# Fitting an antibody to the surface of a Brocadia ATPase

The antibody covered a largely hydrophobic patch on an ATPase from Brocadia, where a helical stretch lay beside strands and a loop near the start of the chain.

Target sequence: MRGKKAIGFEVKAATVWKKEYSGVLNQRFREKLLQKCFGIYLGDTRLKDHEVHVLPLKEFMRDIALGKILNIA

Starting antibody Fv: VH: EVQLVESGGGLVKPGGSLRLSCAASGFNLNYDLMHWVRQAPGKGLEWVSSIFPALGVTYYADSVKGRFTISRDNSGNSLFLQMNSLRVEDTAVYYCARQYAGLFPQTPGTPGFNWGQGTLVTVSS VL: QSVLTQTPSASGTPGQRVTISCSGSRSTIGDGYVYWFQQFPGAAPQLLIYRDNERASGVPARFSGSKSDTSASLAISGLRSEDEAHYYCAAFDVDTFLFVFGGGTKVTVL

Predicted complex (target, then binder):
């Protein structure tokens, strides 16, 4: 398997990201089970909730199409 | 090394069903874009369907929407295409393909797009 | 559904330069990345060019890709008989997230 750790995804059909949406991902990151954590939602703003990179779905898929997702701050 | 091996092709009557499989190795298909692409005899390449497995997001060509379902197994590294209500015009070689998504750095020299060898589907009375 | 338009054929003699065009839209060729695939008879396609102009590993330098506005080109300089094949452009539409192919160009070496 390429890579040593998994990437975690939380997907919500919501336009506002709530703090509780990040809970499982942040816990698994603290447990060293995840290398990166993404929250994907239907809003329009990039956010960060502790270790979770929160992205609009359309922006994530565009970054996927361009192979450019590596540089998430 | 990335490898994709398709299976499940064969002869089927119009209205029938087939399930194609693609065994992937050398990468975790969960984190890349995966495609099915077909090529009718003597014709060009036609995109059929895509999935980004980590999100479960799927896309379909209009010609197959409602009849074909792309999926992956839950614990393995395999891609599937369930083809229902098959028509003569679905006759083609079906390829599995991988498009690098950029979630992990690749080993230098690894192609950003990889093809399987294809599996033939013939829909005939 | 979006499509990419390719010239259907191109030809040249050994040593000549052949150029294949591919026309699309802002959301495919303009803002997306263009792929070029080479396909020999009876074989699966193979990646030739990705990210508009980057050669895949092992692809000779005589193959080059470029784009301007919503059109892309593949050039084969120093044409060789082994370059006789079908060539397809492709792009991921960054607005609809559909993948699209051109109709293919048959290159003939005279």
């Amino acid at each position: 398997m390429r890579g040593k750790k998994a990437i975690g995804f939380e997907v919500k059909a919501a336009t506002v990201w709530k703090k509780e949406y990040s809970g499982v991902l942040n816990q698994r990151f603290r447990e060293k089970l995840l290398q990166k954590c993404f929250g994907i939602y239907l809003g329009d703003t990039r956010l960060k909730d502790h270790e979770v990179h929160v992205l609009p779905l359309k922006e994530f898929m565009r970054d996927i199409a361009l192979g450019k997702i590596l540089n998430i701050a | 090394e990335v490898q994709l091996v398709e299976s499940g092709g064969g002869l089927v009557k119009p209205g029938g069903s087939l399930r194609l499989s693609c065994a992937a190795s050398g990468f975790n298909l969960n984190y890349d874009l995966m495609h099915w692409v077909r090529q009718a005899p003597g014709k060009g390449l036609e995109w059929v369907s895509s999935i980004f497995p980590a999100l479960g997001v799927t896309y379909y060509a209009d010609s197959v929407k409602g009849r074909f379902t792309i999926s992956r197994d839950n614990s393995g590294n395999s891609l599937f295409l369930q083809m229902n209500s098959l028509r003569v015009e679905d006759t083609a070689v079906y390829y599995c393909a991988r498009q690098y998504a950029g979630l992990f750095p690749q080993t230098p020299g690894t192609p950003g797009f990889n093809w399987g060898q294809g599996t033939l589907v013939t829909v005939s009375s | 559904q979006s499509v990419l338009t390719q010239t259907p054929s191109a030809s040249g003699t050994p040593g000549q330069r052949v150029t294949i065009s591919c026309s699309g839209s802002r959301s495919t060729i303009g803002d997306g990345y263009v792929y070029w695939f080479q396909q020999f008879p009876g074989a699966a396609p193979q990646l030739l060019i990705y990210r508009d102009n980057e050669r895949a590993s092992g692809v000779p330098a005589r193959f080059s890709g470029s784009k301007s506005d919503t059109s892309a080109s593949l050039a084969i300089s120093g044409l060789r008989s082994e370059d006789e094949a079908h060539y397809y452009c492709a792009a991921f539409d960054v607005d609809t997230f559909l993948f699209v192919f051109g109709g293919g160009t048959k290159v003939t070496v005279l």

HC and LC mark the antibody's heavy and light chains, numbered sequentially as shown, and residues without either label belong to the target. All structures and effects came from computational prediction, not measurement.

At the start, HC Y31, F52, L55 and L103 covered a cluster formed by target I7, F9, F60, I64 and I69. The light chain lay along the helix from K58 to L66. Each trial was compared with the working design, the best one up to that point.

## The heavy chain around target F9 and F60

Trial 1 tested HC L55F/G102I, and predicted affinity was severely compromised. HC L55 had rested against F9 and F60, while HC G102 had grazed I69 and L70. Both mutations added bulk, so crowding was plausible, but no reliable pose emerged to confirm it.

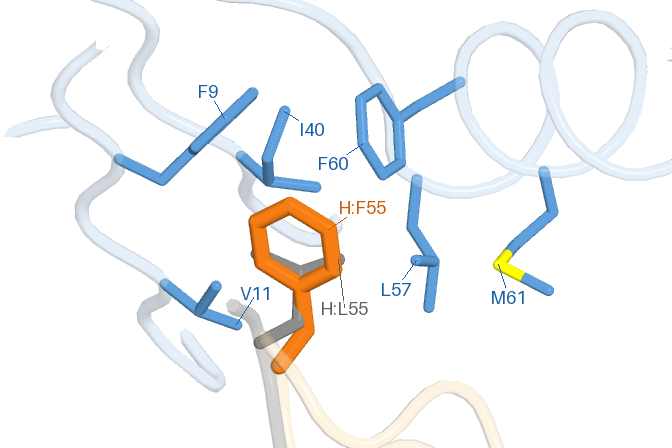
HC L55F, with the old side chain in gray, the new one in orange, and target residues including F9, F60 and M61 in blue. In every panel, a dashed line is a polar contact in that particular model; the text counts only contacts that most of the models share.

For HC F52Y/P105M in trial 2, the computed binding call was a loss. HC F52 had contacted F9, F60 and I64, and HC P105 had met L70. One mutation added a hydroxyl, and the other removed a constraint on the loop's backbone. The variant could not be placed with confidence, leaving the cause open.

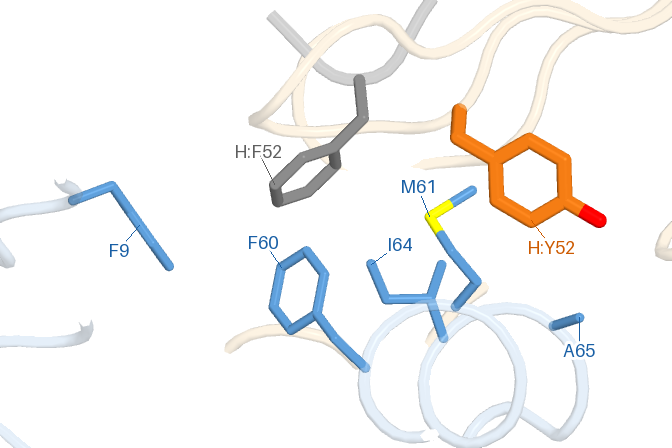
HC F52Y beside target F9, F60 and I64.

Introducing HC F52M/LC F92V in trial 3 lowered predicted binding. The methionine kept I64 and reached M61 but gave up F9 and F60, while the valine still touched A65. LC F97 shifted from K58 to A65, and LC D95 lost its salt bridge to R62. Removing two aromatic rings may have loosened the fit across both chains.

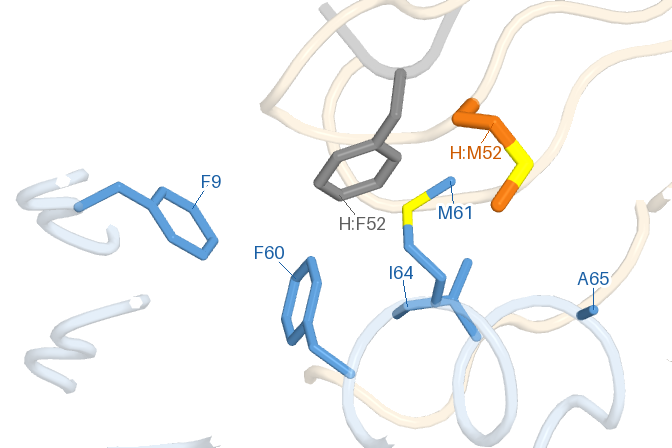
HC F52M with target F9, F60, M61 and I64.

## CDR-H3 and the patch around target I7 and I69

Trial 4 brought HC Y31H/L103G, which hurt modelled binding. HC Y31 had lain against I7 and F9 and hydrogen-bonded to the I7 backbone, whereas the shorter histidine made no lasting contact. HC L103 had met I7, I64 and I69, whereas glycine only brushed L70. Either loss of reach could have mattered.

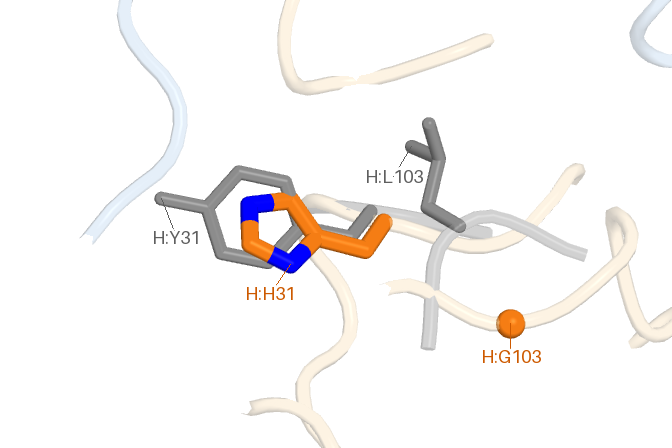
HC Y31H/L103G, with the old binder overlaid on the new pose.

With HC L33K/L103I in trial 5, expected affinity fell sharply. HC L33 had sat at the edge of M61 and I64, so lysine brought a charge near nonpolar side chains. Isoleucine kept HC position 103 hydrophobic but moved its branch closer to the backbone. Without a dependable pose, charge and shape remained only possible explanations.

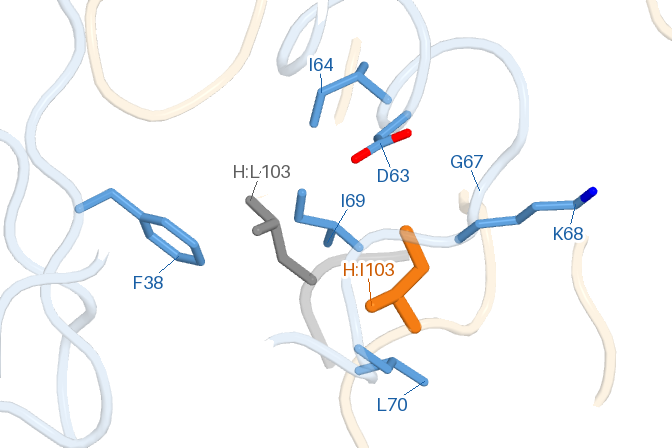
HC L103I overlaid on the earlier pose, near target I64, I69 and L70.

The prediction for HC L103F/LC G32W in trial 6 was a large loss of binding. A rigid ring replaced the leucine among I7, I64 and I69, and tryptophan replaced a glycine that had skimmed L66. Either might have been too bulky, though the new contacts could not be established.

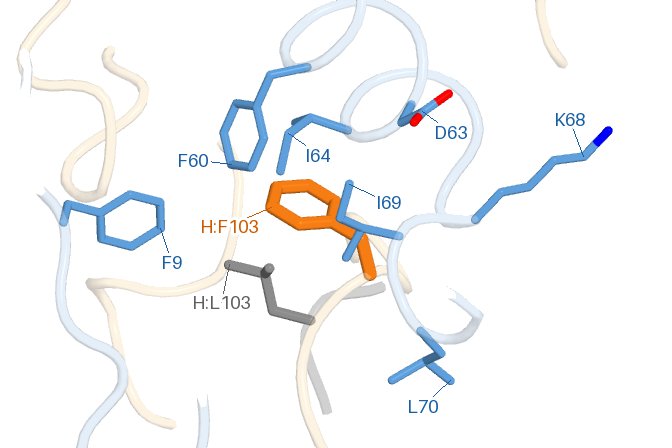
HC L103F overlaid on the earlier pose, near target F9, F60, I64 and I69.

Introducing HC F104W/LC Y33S in trial 7 raised predicted binding. Phenylalanine had touched only I7, but the broader tryptophan spread across K5, A6, I7 and Q35. Serine kept the tyrosine's contact with L66, and LC R51 gained a hydrogen bond to the G67 backbone. Wider loop coverage was a likely contributor, although neither mutation was tested alone. Both entered the working design.

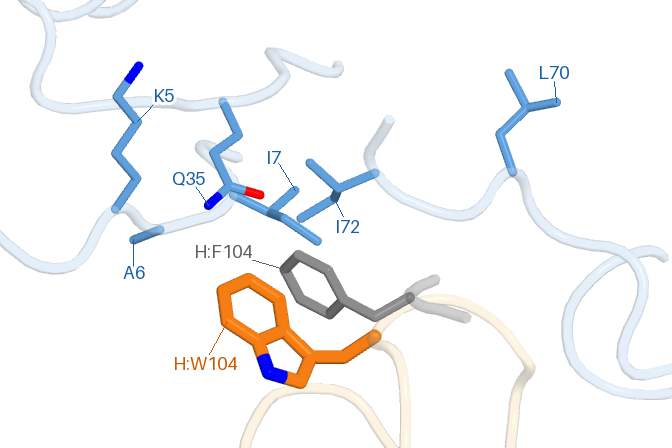
HC F104W with target K5, A6, I7 and Q35.

Trial 8 turned to HC L103W/W104L, which badly hurt computed binding. HC L103, by then against I7, F38 and I69, gave way to a tryptophan against F9, F38, F60 and I64. Leucine at HC position 104 kept only I7. The new aromatic contacts apparently could not offset the lost loop coverage, or brought strain of their own.

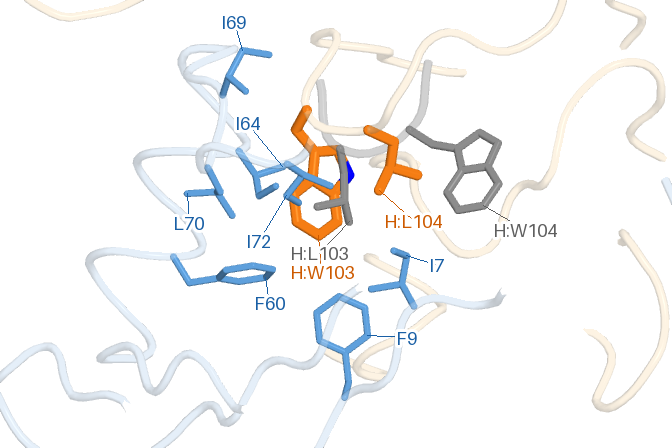
HC L103W/W104L with target I7, F9, F60, I64 and I69.

For HC L33E/LC F92W in trial 9, modelled affinity was greatly reduced. HC L33 had leaned on I64, and LC F92 on A65. No trustworthy pose was found, but burying a carboxylate or forcing a larger ring against the helix could each have been costly.

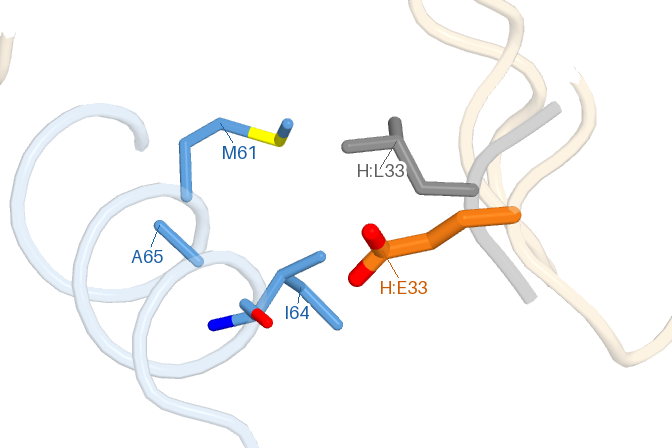
HC L33E overlaid on the earlier pose, beside target M61, I64 and A65.

The computed call for HC L103W/LC R51L in trial 10 was a loss of binding. Tryptophan kept I7, F38 and I69 and added F9, F60 and I64. However, the new LC leucine only grazed L66 and could not replace arginine's hydrogen bond to G67. HC Y31 also lost its bond to I7, and HC L33 its contact with I64. Extra packing in one place seemed not to repay these losses.

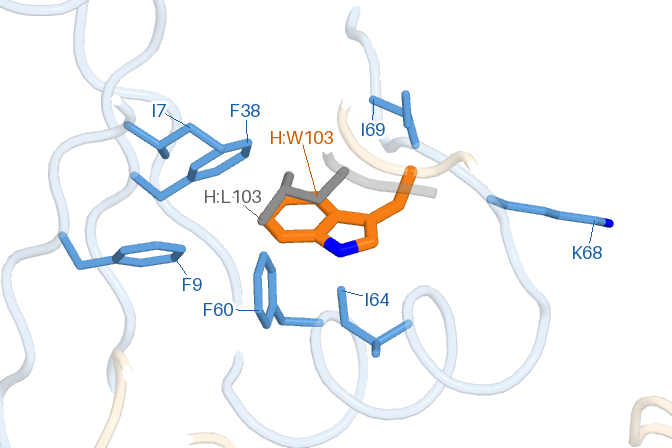
HC L103W among target I7, F9, F38, F60, I64 and I69.

## The helix face from target K58 to L66

Introducing HC L55I/G112P in trial 11 strengthened expected binding. Leucine had contacted F9, I40 and F60, while isoleucine met F60 and M61. HC position 112 had no steady target contact before or after, and the LC R51 bond to G67 disappeared. A better fit to the helix or a loop stiffened by proline could have explained the gain. Both mutations were carried forward.

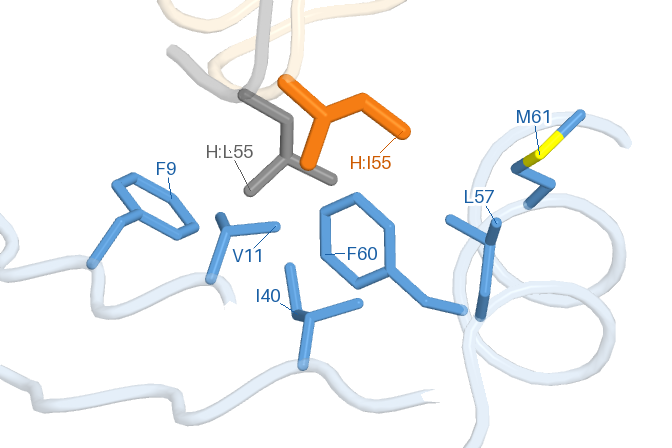
HC L55I with target F9, I40, F60 and M61.

Trial 12 examined HC T107S/LC F99H, which helped predicted binding. Neither position held a steady contact with the target in either form. Elsewhere, HC L33 gained A65, LC S33 settled against L66, and LC R51 recovered its bond to G67. The effect was probably indirect, through the positioning of the loops. Both mutations joined the working design.

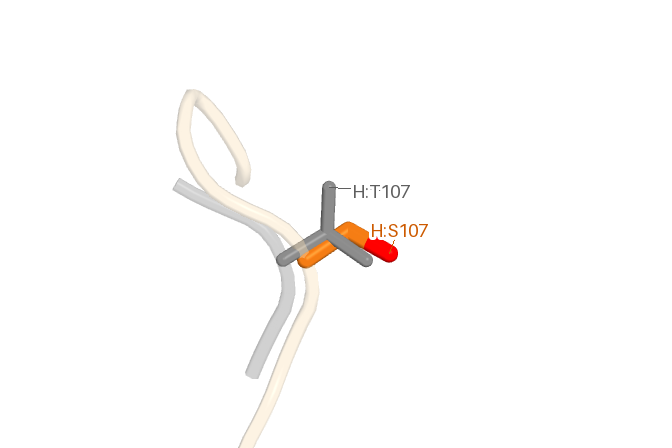
HC T107S, with no target residue near enough to be drawn.

With HC V57P/LC G32T in trial 13, computed affinity dropped steeply. Proline kept the valine's contact with M61. Threonine pressed on L66, which glycine had only brushed, but LC S33 and LC V94 both lost that residue. Adding proline and removing glycine both restrict a backbone, so the loops may have been distorted.

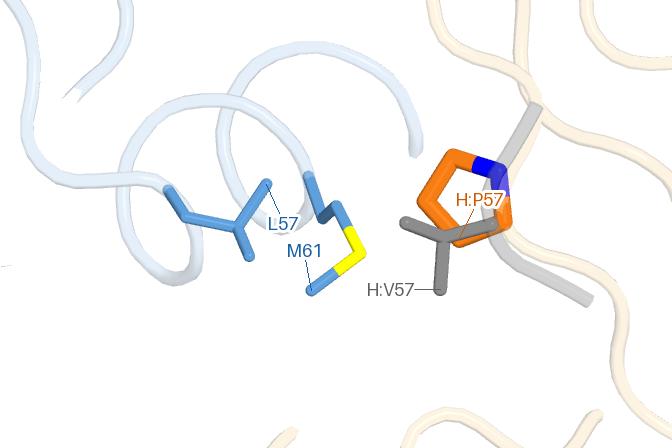
HC V57P beside target L57 and M61.

For HC F52Y/LC D31S in trial 14, the predicted binding call was essentially no change. Tyrosine met M61 and I64 as phenylalanine had, and serine, like aspartate, only skimmed L66. The LC R51 bond to G67 was lost. The added hydroxyl appeared tolerable here, hinting that HC P105M or the different background mattered in trial 2. Neither mutation was kept.

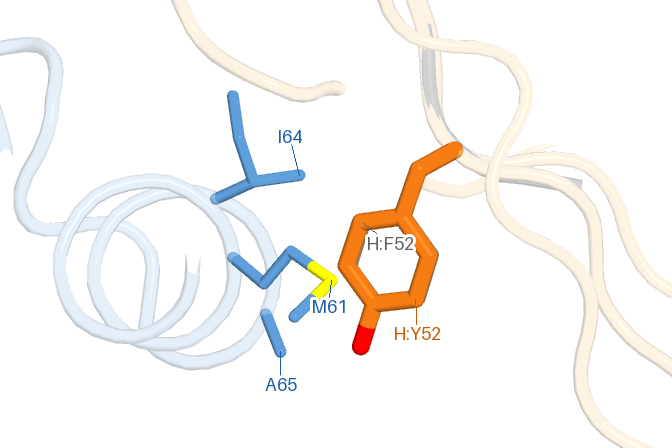
HC F52Y with target M61, I64 and A65.

Introducing LC F92D/F97R in trial 15 greatly lowered modelled binding. LC F92 had covered R62, A65 and L66, and LC F97 had covered K58, M61 and R62. The antibody adopted a different pose, with aspartate against L66 and arginine hydrogen-bonded to the A65 backbone. Despite its charged residues, this face seemed to prefer rings, which can lie along the nonpolar stems of lysine and arginine.

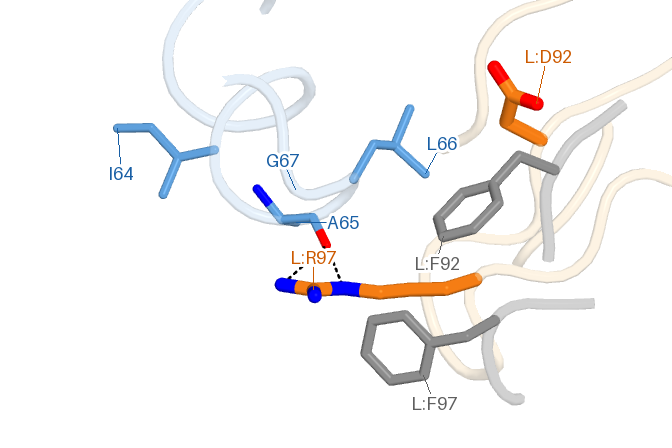
LC F92D/F97R near target A65 and L66, with the old binder overlaid on the new pose.

## The interface as a whole

The best design came from trial 12 and carried HC L55I/F104W/T107S/G112P and LC Y33S/F99H. Its predicted binding was far better than that of the starting antibody, with moderate confidence in the interface.

Final sequence: VH: EVQLVESGGGLVKPGGSLRLSCAASGFNLNYDLMHWVRQAPGKGLEWVSSIFPAIGVTYYADSVKGRFTISRDNSGNSLFLQMNSLRVEDTAVYYCARQYAGLWPQSPGTPPFNWGQGTLVTVSS VL: QSVLTQTPSASGTPGQRVTISCSGSRSTIGDGSVYWFQQFPGAAPQLLIYRDNERASGVPARFSGSKSDTSASLAISGLRSEDEAHYYCAAFDVDTFLHVFGGGTKVTVL

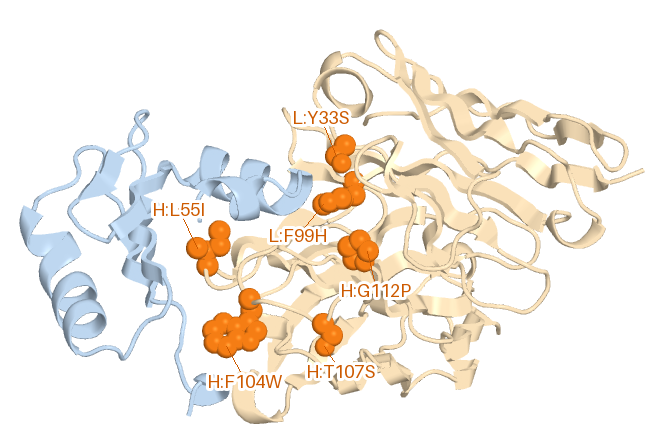
The final complex, with the target in pale blue, the binder in pale orange and the mutated side chains as orange spheres.

The predictions favored a hydrophobic center flanked by aromatic rings. HC L103 met F9, F38, I64 and I69, while HC L33, F52, I55 and V57 lined the helix, with tyrosine also tolerated at HC position 52. On one side, HC W104 covered the loop from K5 to I7. On the other, LC F92 and F97 lay along the helix, with small LC S33 beside L66. HC Y31, HC Q99 and LC R51 supplied hydrogen bonds to the target backbone, although the last appeared dispensable.

Because mutations came in pairs, individual blame remained uncertain. Within that limit, the predictions favored keeping leucine at HC position 103 and glycine at HC 102 and LC 32, and avoiding charge at HC 33, LC 92 and LC 97.